We began with a nanobody modelled against a spore coat protein U domain-containing protein from Chitinophagaceae. Every structure and effect described here came from computer prediction, and none was measured.

The target: MKKVLLAAFALIATYGIADANVMTVQNLTACTYTLSTSTGQILTAPPGLSTFTSTGSLHFVATKVVYNFGVFPETTLGVGLGSPYANTMGQTTPPCLVGTTYYTGSWSQASPTANATLVIF

The starting design: QLQLVESGGGLVQAGGSMRLSCAASGSISGYAMGWHRQAPGKQRELVAAIDGDSTLYDDSVKGRFTISRDNTKNTVYLQMNSLKVEDTAVYYCARGDDEVFLIWDYWGQGTQVTVSS

Modelled complex:
Amino acid sequence: MKKVLLAAFALIATYGIADANVMTVQNLTACTYTLSTSTGQILTAPPGLSTFTSTGSLHFVATKVVYNFGVFPETTLGVGLGSPYANTMGQTTPPCLVGTTYYTGSWSQASPTANATLVIF
Amino acid sequence: QLQLVESGGGLVQAGGSMRLSCAASGSISGYAMGWHRQAPGKQRELVAAIDGDSTLYDDSVKGRFTISRDNTKNTVYLQMNSLKVEDTAVYYCARGDDEVFLIWDYWGQGTQVTVSS
Repeated sequence: MKKVLLAAFALIATYGIADANVMTVQNLTACTYTLSTSTGQILTAPPGLSTFTSTGSLHFVATKVVYNFGVFPETTLGVGLGSPYANTMGQTTPPCLVGTTYYTGSWSQASPTANATLVIF
Repeated sequence: QLQLVESGGGLVQAGGSMRLSCAASGSISGYAMGWHRQAPGKQRELVAAIDGDSTLYDDSVKGRFTISRDNTKNTVYLQMNSLKVEDTAVYYCARGDDEVFLIWDYWGQGTQVTVSS
């Protein structure tokens, strides 16, 4: 049983979290990714800057960053509050990457209800 | 690879009840499972999640919806009571394999739930 899911439940279940938060995504690669977020949203992050607003009563606190979503094999990483850095080293290389065989995600967020920044490089 | 198939959706009157099922082609034991929904014109959002004995619900469904699982049948359920028109959506089952976060790796194709007044 993974204890980190209990921590996410506690963060998400806190009463009085009324306002949505914003996730700003800086995608510095030439690939387009699908974001499968902690709020259950499925979002598209093309190269460059994107902004997204959380829906429902939950906040953005984590995401999967997925290349080739729904098509096997996918390339994927997970980042968020408490584990803000990950890469796809050792996985299938997206053909849109230039000069590298993997991409990296970096998550920055001050608190579970604060706005978040994701950098993909 | 892993396949998730939702069933049990359909048309129901407001105030009514419905039970959704999600059959997995492989083990769900030890993984987080979740139900999500996408209403017309809205983004998909988490409705309920279960991991071991812990459950989480969106505020809009607390007290009305219950997520449960049967690991021996590799099946997850969503019991929906006191349905409202606002619950009309395509409902998706998901499995999360991430060891750190409540985030989702595998998705079903969805089942439509329509709540009429």

Residues are numbered sequentially along each chain, not by an antibody scheme. The nanobody laid its CDR3 loop across the target's strands, with Phe101 and Ile103 near target Ala62, and Asp98 and Asp105 forming salt bridges to target Lys64. Its framework hydrogen-bonded to target Thr39, Gln41 and Ser57, while CDR2 reached target Phe9 and Ser57.

## Candidate 1: Phe101→Tyr

This substitution added a hydroxyl to a CDR3 ring that lay against target Ala62, Val79, Gly80, Leu81 and Ser83. The result was expected to be a weaker binder than the start, and was set aside. Tyr101 left that patch for target Leu5, perhaps because the hydroxyl was hard to accommodate there.

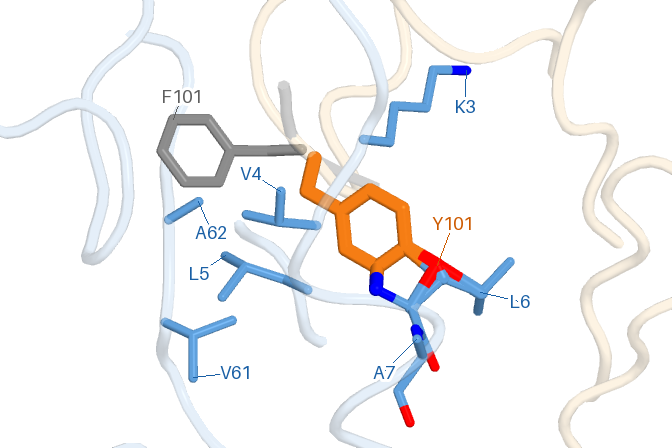
Phe101→Tyr near target Leu5, Val61 and Ala62, with the old side chain gray, the new one orange and target residues blue. These views use one predicted model apiece and draw its polar contacts as dashes; the text counts only contacts that most of the models share.

## Candidate 2: Glu99→Ile + Ile103→Phe

In CDR3, Glu99 only grazed target Val4, whereas Ile103 sat among target Ser38, Ala62, Thr63 and Lys64. A much weaker binder was expected. The nanobody could not be placed reliably, so crowding by the larger ring remained only a guess.

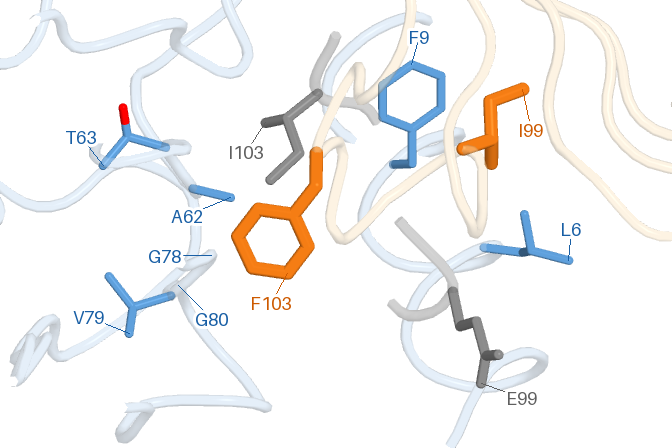
Glu99→Ile + Ile103→Phe, with target Phe9, Ala62, Thr63 and Gly78.

## Candidate 3: Leu56→Ala + Trp104→His

Leu56 in CDR2 touched target Phe9, Ile12 and Ala13, and the backbone of Trp104 in CDR3 hydrogen-bonded to target Ser36. This pair was expected to bind far more weakly, and gave no trustworthy arrangement. Both substitutions removed hydrophobic surface, and either might have been responsible.

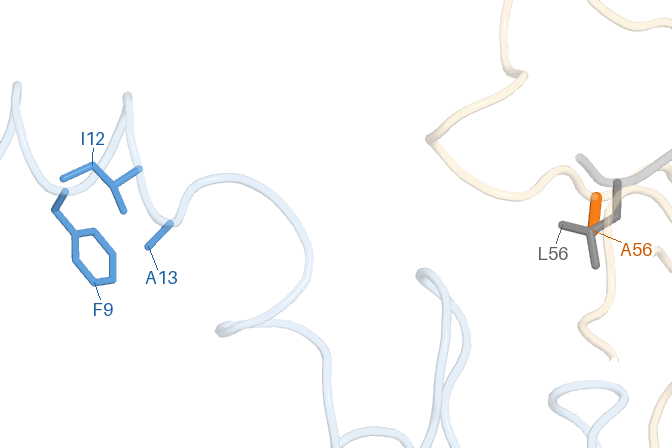
Leu56→Ala beside target Phe9, Ile12 and Ala13.

## Candidate 4: Phe101→Tyr + Ile103→Leu

Still on the starting design, the tyrosine returned, this time with a change of branching at 103. Both old residues touched target Ala62. The expectation was a much stronger binder, and this became the best design so far.

Tyr101 now met target Val61, Leu103 met target Thr63, Lys64 and Gly78, and the backbone of Glu99 gained a hydrogen bond to target Ser83. Since tyrosine alone had hurt, leucine made the difference, at least in its company. Moving the branch away from the backbone may have let the loop settle onto the strands.

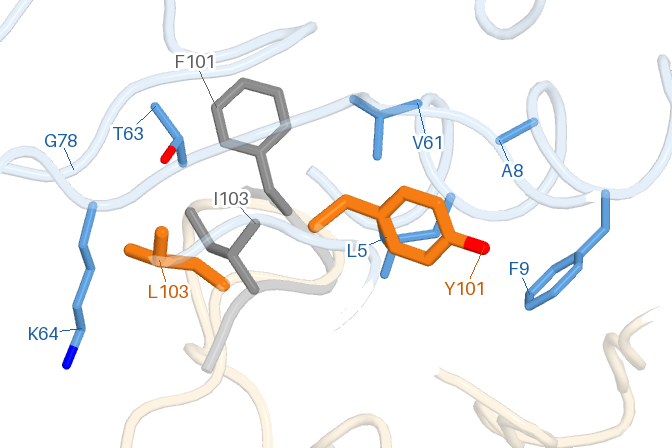
Phe101→Tyr + Ile103→Leu, with target Val61, Thr63, Lys64 and Gly78.

## Candidate 5: Ser54→Val

By now, Ser54 in CDR2 had no lasting contact with the target. Expected binding was essentially unchanged, and serine stayed. Valine found no steady partner either, which probably explains the indifference.

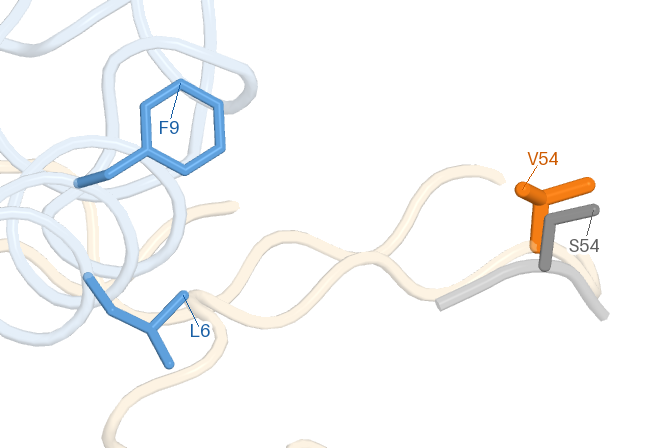
Ser54→Val, with target Leu6 and Phe9.

## Candidate 6: Asp53→Gly + Val100→Ile

Asp53 in CDR2 had no regular partner, while Val100 in CDR3 rested against target Ser83. Together, the substitutions were expected to make a far weaker binder. Ile100 reached target Gly78 and Val79 as well, but the bond from Glu99 to target Ser83 disappeared. Extra bulk may have shifted CDR3, or glycine may have loosened CDR2.

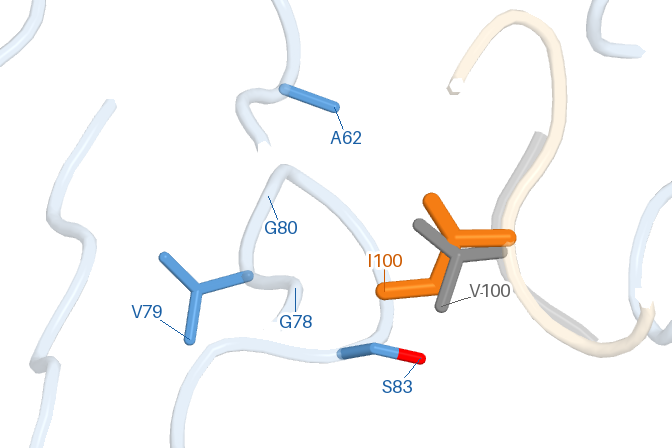
Val100→Ile near target Gly78, Val79 and Ser83.

## Candidate 7: Gly96→Ile + Glu99→Pro

Gly96, near the base of CDR3, made no consistent contact, and Glu99 held target Ser83 through its backbone. Expected binding fell sharply, and no dependable complex emerged. Both substitutions restrict the backbone and could have distorted the loop.

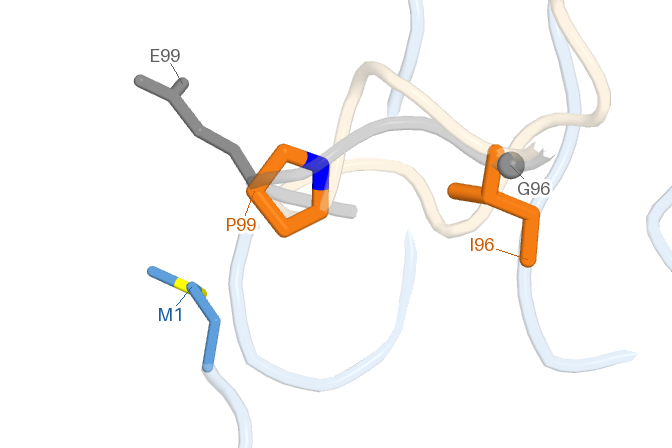
Gly96→Ile + Glu99→Pro laid onto the earlier design's pose, with target Met1.

## Candidate 8: Asp98→Pro

Asp98 had originally paired with target Lys64, but in the best design so far it had no steady contact. This candidate was expected to be a stronger binder, and was carried forward. Pro98 made no steady contact either, so contacts did not explain the gain. Proline may have stiffened CDR3 in a useful shape.

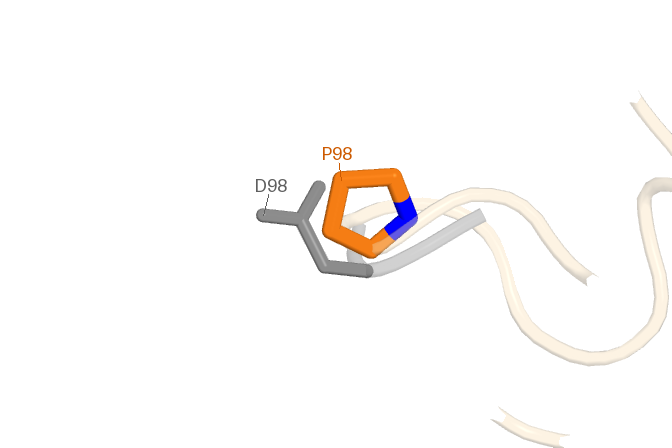
Asp98→Pro, with no target residue close enough to draw.

## Candidate 9: Leu103→Ala + Asp105→Glu

Leu103 lay against target Ala62, Thr63, Lys64 and Gly78, and Asp105 formed a salt bridge with that same lysine. A stronger binder was expected, so both substitutions joined the best design so far.

Ala103 still touched target Thr63 and Lys64. Glu105 kept the salt bridge and also leaned against the lysine, as did binder Asp97, while framework Arg44 made a backbone bond to target Gln41. A smaller residue and a longer acid plausibly fitted better around the lysine, though their contributions could not be separated.

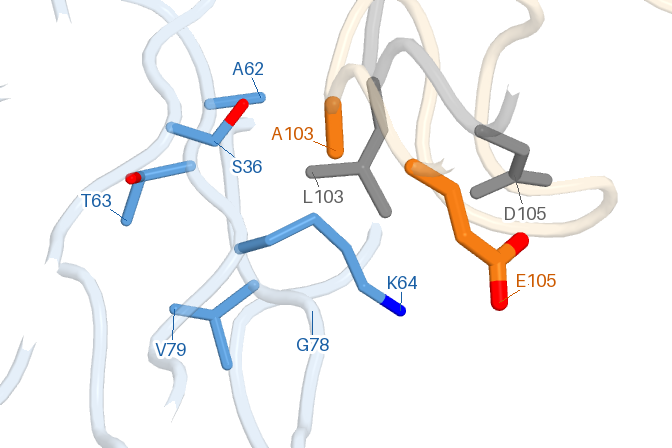
Leu103→Ala + Asp105→Glu around target Ala62, Thr63, Lys64 and Gly78.

## Candidate 10: Ala103→Trp + Trp104→Asn

Ala103 sat on target Thr63 and Lys64. Trp104 lay against target Ser38 and hydrogen-bonded to its backbone, as well as to target Ser36. The pair was expected to be a much weaker binder, and its position on the target was uncertain. Crowding at 103, loss of the ring at 104, or both could account for that.

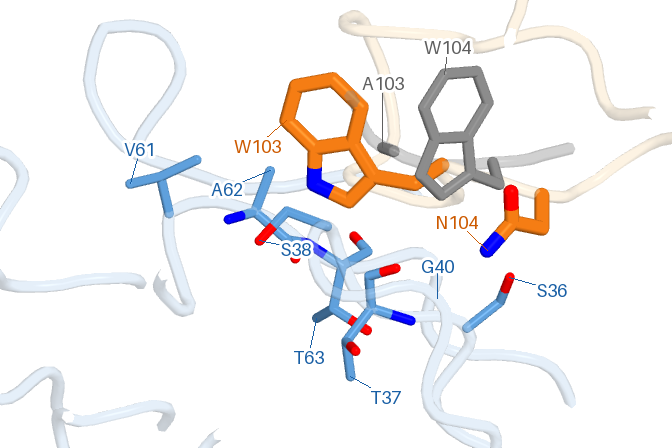
Ala103→Trp + Trp104→Asn laid onto the earlier design's pose, with target Ser36, Ser38 and Thr63.

## Candidate 11: Leu56→Gly + Glu105→Asp

Leu56 now touched target Leu58, and Glu105 lay along target Lys64. Shortening both gave an expected binder far weaker than the best design so far. Gly56 lost its contact. Asp105 kept the salt bridge but lost the close packing, and sat near the like charge of target Glu74. Lost hydrophobic contact and repulsion could each have contributed.

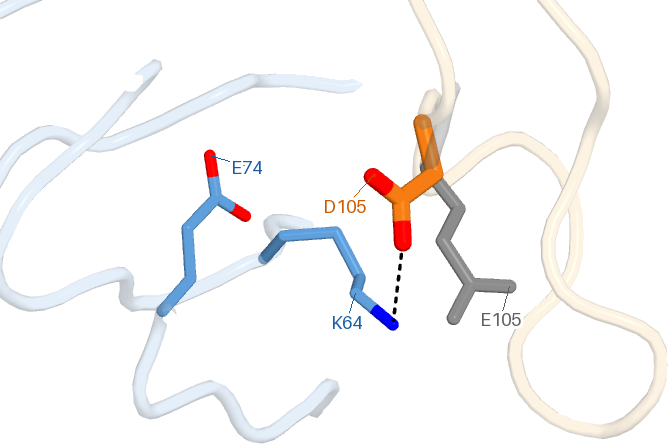
Glu105→Asp near target Lys64 and Glu74, with the old binder laid onto the new pose.

## Candidate 12: Val100→Ile + Glu105→Asp

Val100 covered target Gly78, Val79 and Ser83, while Glu105 paired with target Lys64. Much weaker binding was expected here too. Ile100 touched the same residues, Asp105 again approached target Glu74, and the hydrogen bonds from Glu99 to target Ser83 and from Trp104 to target Ser38 vanished. Both substitutions had appeared in earlier losing pairs, making each suspect, but neither was tested alone.

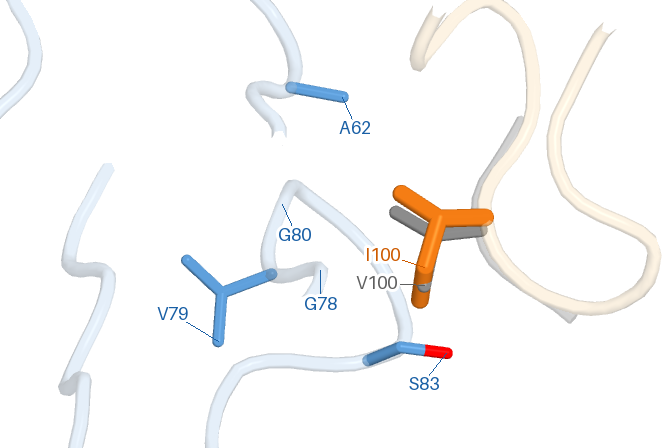
Val100→Ile, with target Gly78, Val79, Gly80 and Ser83.

## Candidate 13: Trp104→Phe

Trp104 used its backbone to hold target Ser36 and its side chain to hold target Ser38. With phenylalanine, the nanobody was expected to be a far weaker binder. The backbone bond survived, but both interactions with Ser38 went, and Val100 slipped from target Ser83. The site apparently needed the indole's size or its NH donor, beyond simply an aromatic ring.

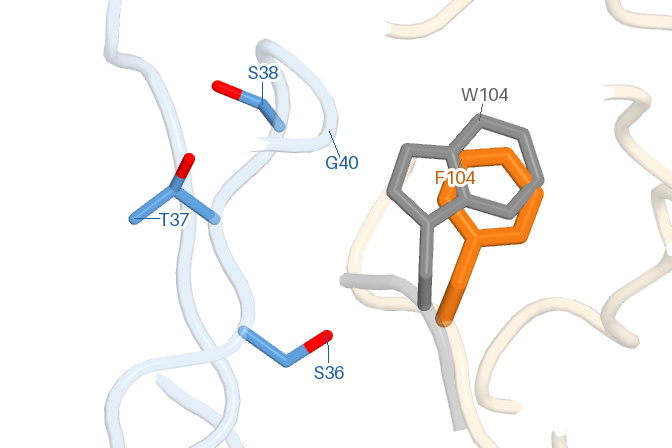
Trp104→Phe beside target Ser36, Thr37 and Ser38.

## Candidate 14: Tyr57→Lys + Asp58→Glu

In CDR2, Tyr57 brushed target Ser57 and Leu58, and Asp58 hydrogen-bonded to that serine's backbone and side chain. The candidate was expected to bind about equally well, and was not kept. Glu58 preserved those bonds and also lay against target Gly56 and Ser57, while Lys57 stayed peripheral. Either acid seemed to serve.

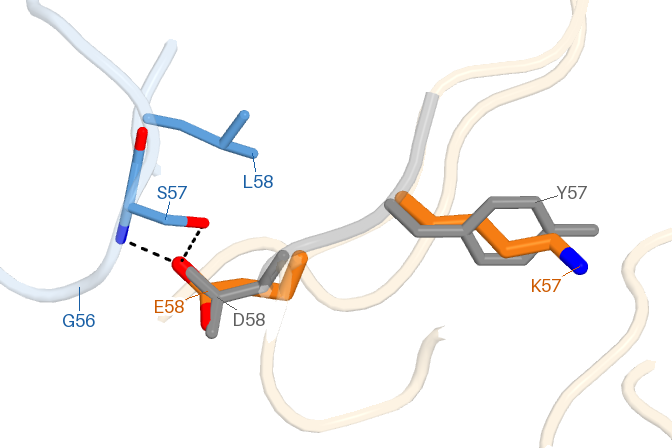
Tyr57→Lys + Asp58→Glu, with target Gly56, Ser57 and Leu58.

## Candidate 15: Leu102→Ile

Leu102 in CDR3 rested on target Ser38. Its isomer was expected to make a much weaker binder. Ile102 kept that contact and added target Val61, yet Val100 lost touch with target Ser83. Branching next to the backbone may have displaced the loop, although the contacts hardly explained so large a drop.

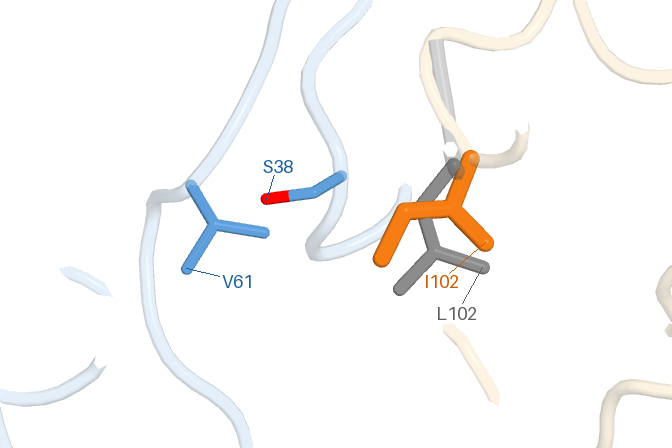
Leu102→Ile near target Ser38 and Val61.

## Candidate 16: Leu102→Gln

The same leucine on target Ser38 was replaced with a polar, flexible side chain. Expected binding was far weaker. Gln102 stayed on that serine and even added a backbone hydrogen bond to it, but Val100 again left target Ser83. Both variants suggested that leucine's particular shape helped position the rest of CDR3.

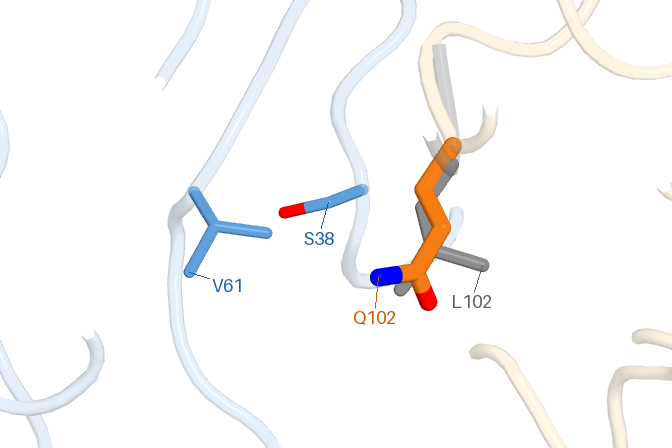
Leu102→Gln near target Ser38 and Val61.

## The whole interface

The best design overall was candidate 9, expected to be a much stronger binder than the start. It carried Asp98→Pro + Phe101→Tyr + Ile103→Ala + Asp105→Glu.

Its sequence: QLQLVESGGGLVQAGGSMRLSCAASGSISGYAMGWHRQAPGKQRELVAAIDGDSTLYDDSVKGRFTISRDNTKNTVYLQMNSLKVEDTAVYYCARGDPEVYLAWEYWGQGTQVTVSS

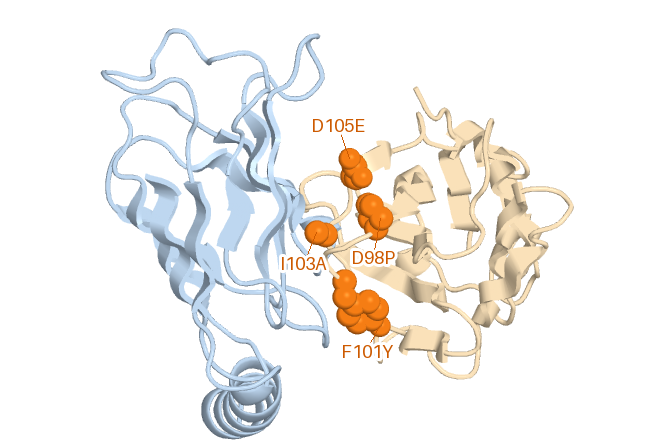
The final complex, with the target pale blue, the binder pale orange and side chains that differ from the start as orange spheres.

So what did this target want? In the confidently predicted interface, binder Gln43, Arg44, Leu46 and Trp107 held the target's stretch from Ser36 to Ile42, while binder Leu56, Asp58 and Asp59 met target Ser57 and Leu58. In CDR3, the predictions favored a small residue at 103, with Asp97 and Glu105 around target Lys64. They also favored tryptophan at 104 and leucine at 102 against target Ser38, valine at 100 beside target Ser83, and proline at 98, probably for loop shape.

The predictions argued against replacing Leu102 or Trp104, even conservatively. Less directly, through paired substitutions, they argued against bulky rings at 103, isoleucine at 100 and the shorter acid at 105. Extra contacts were no guarantee, since several candidates gained some, loosened CDR3's hold on target Ser83, and were expected to be far weaker binders.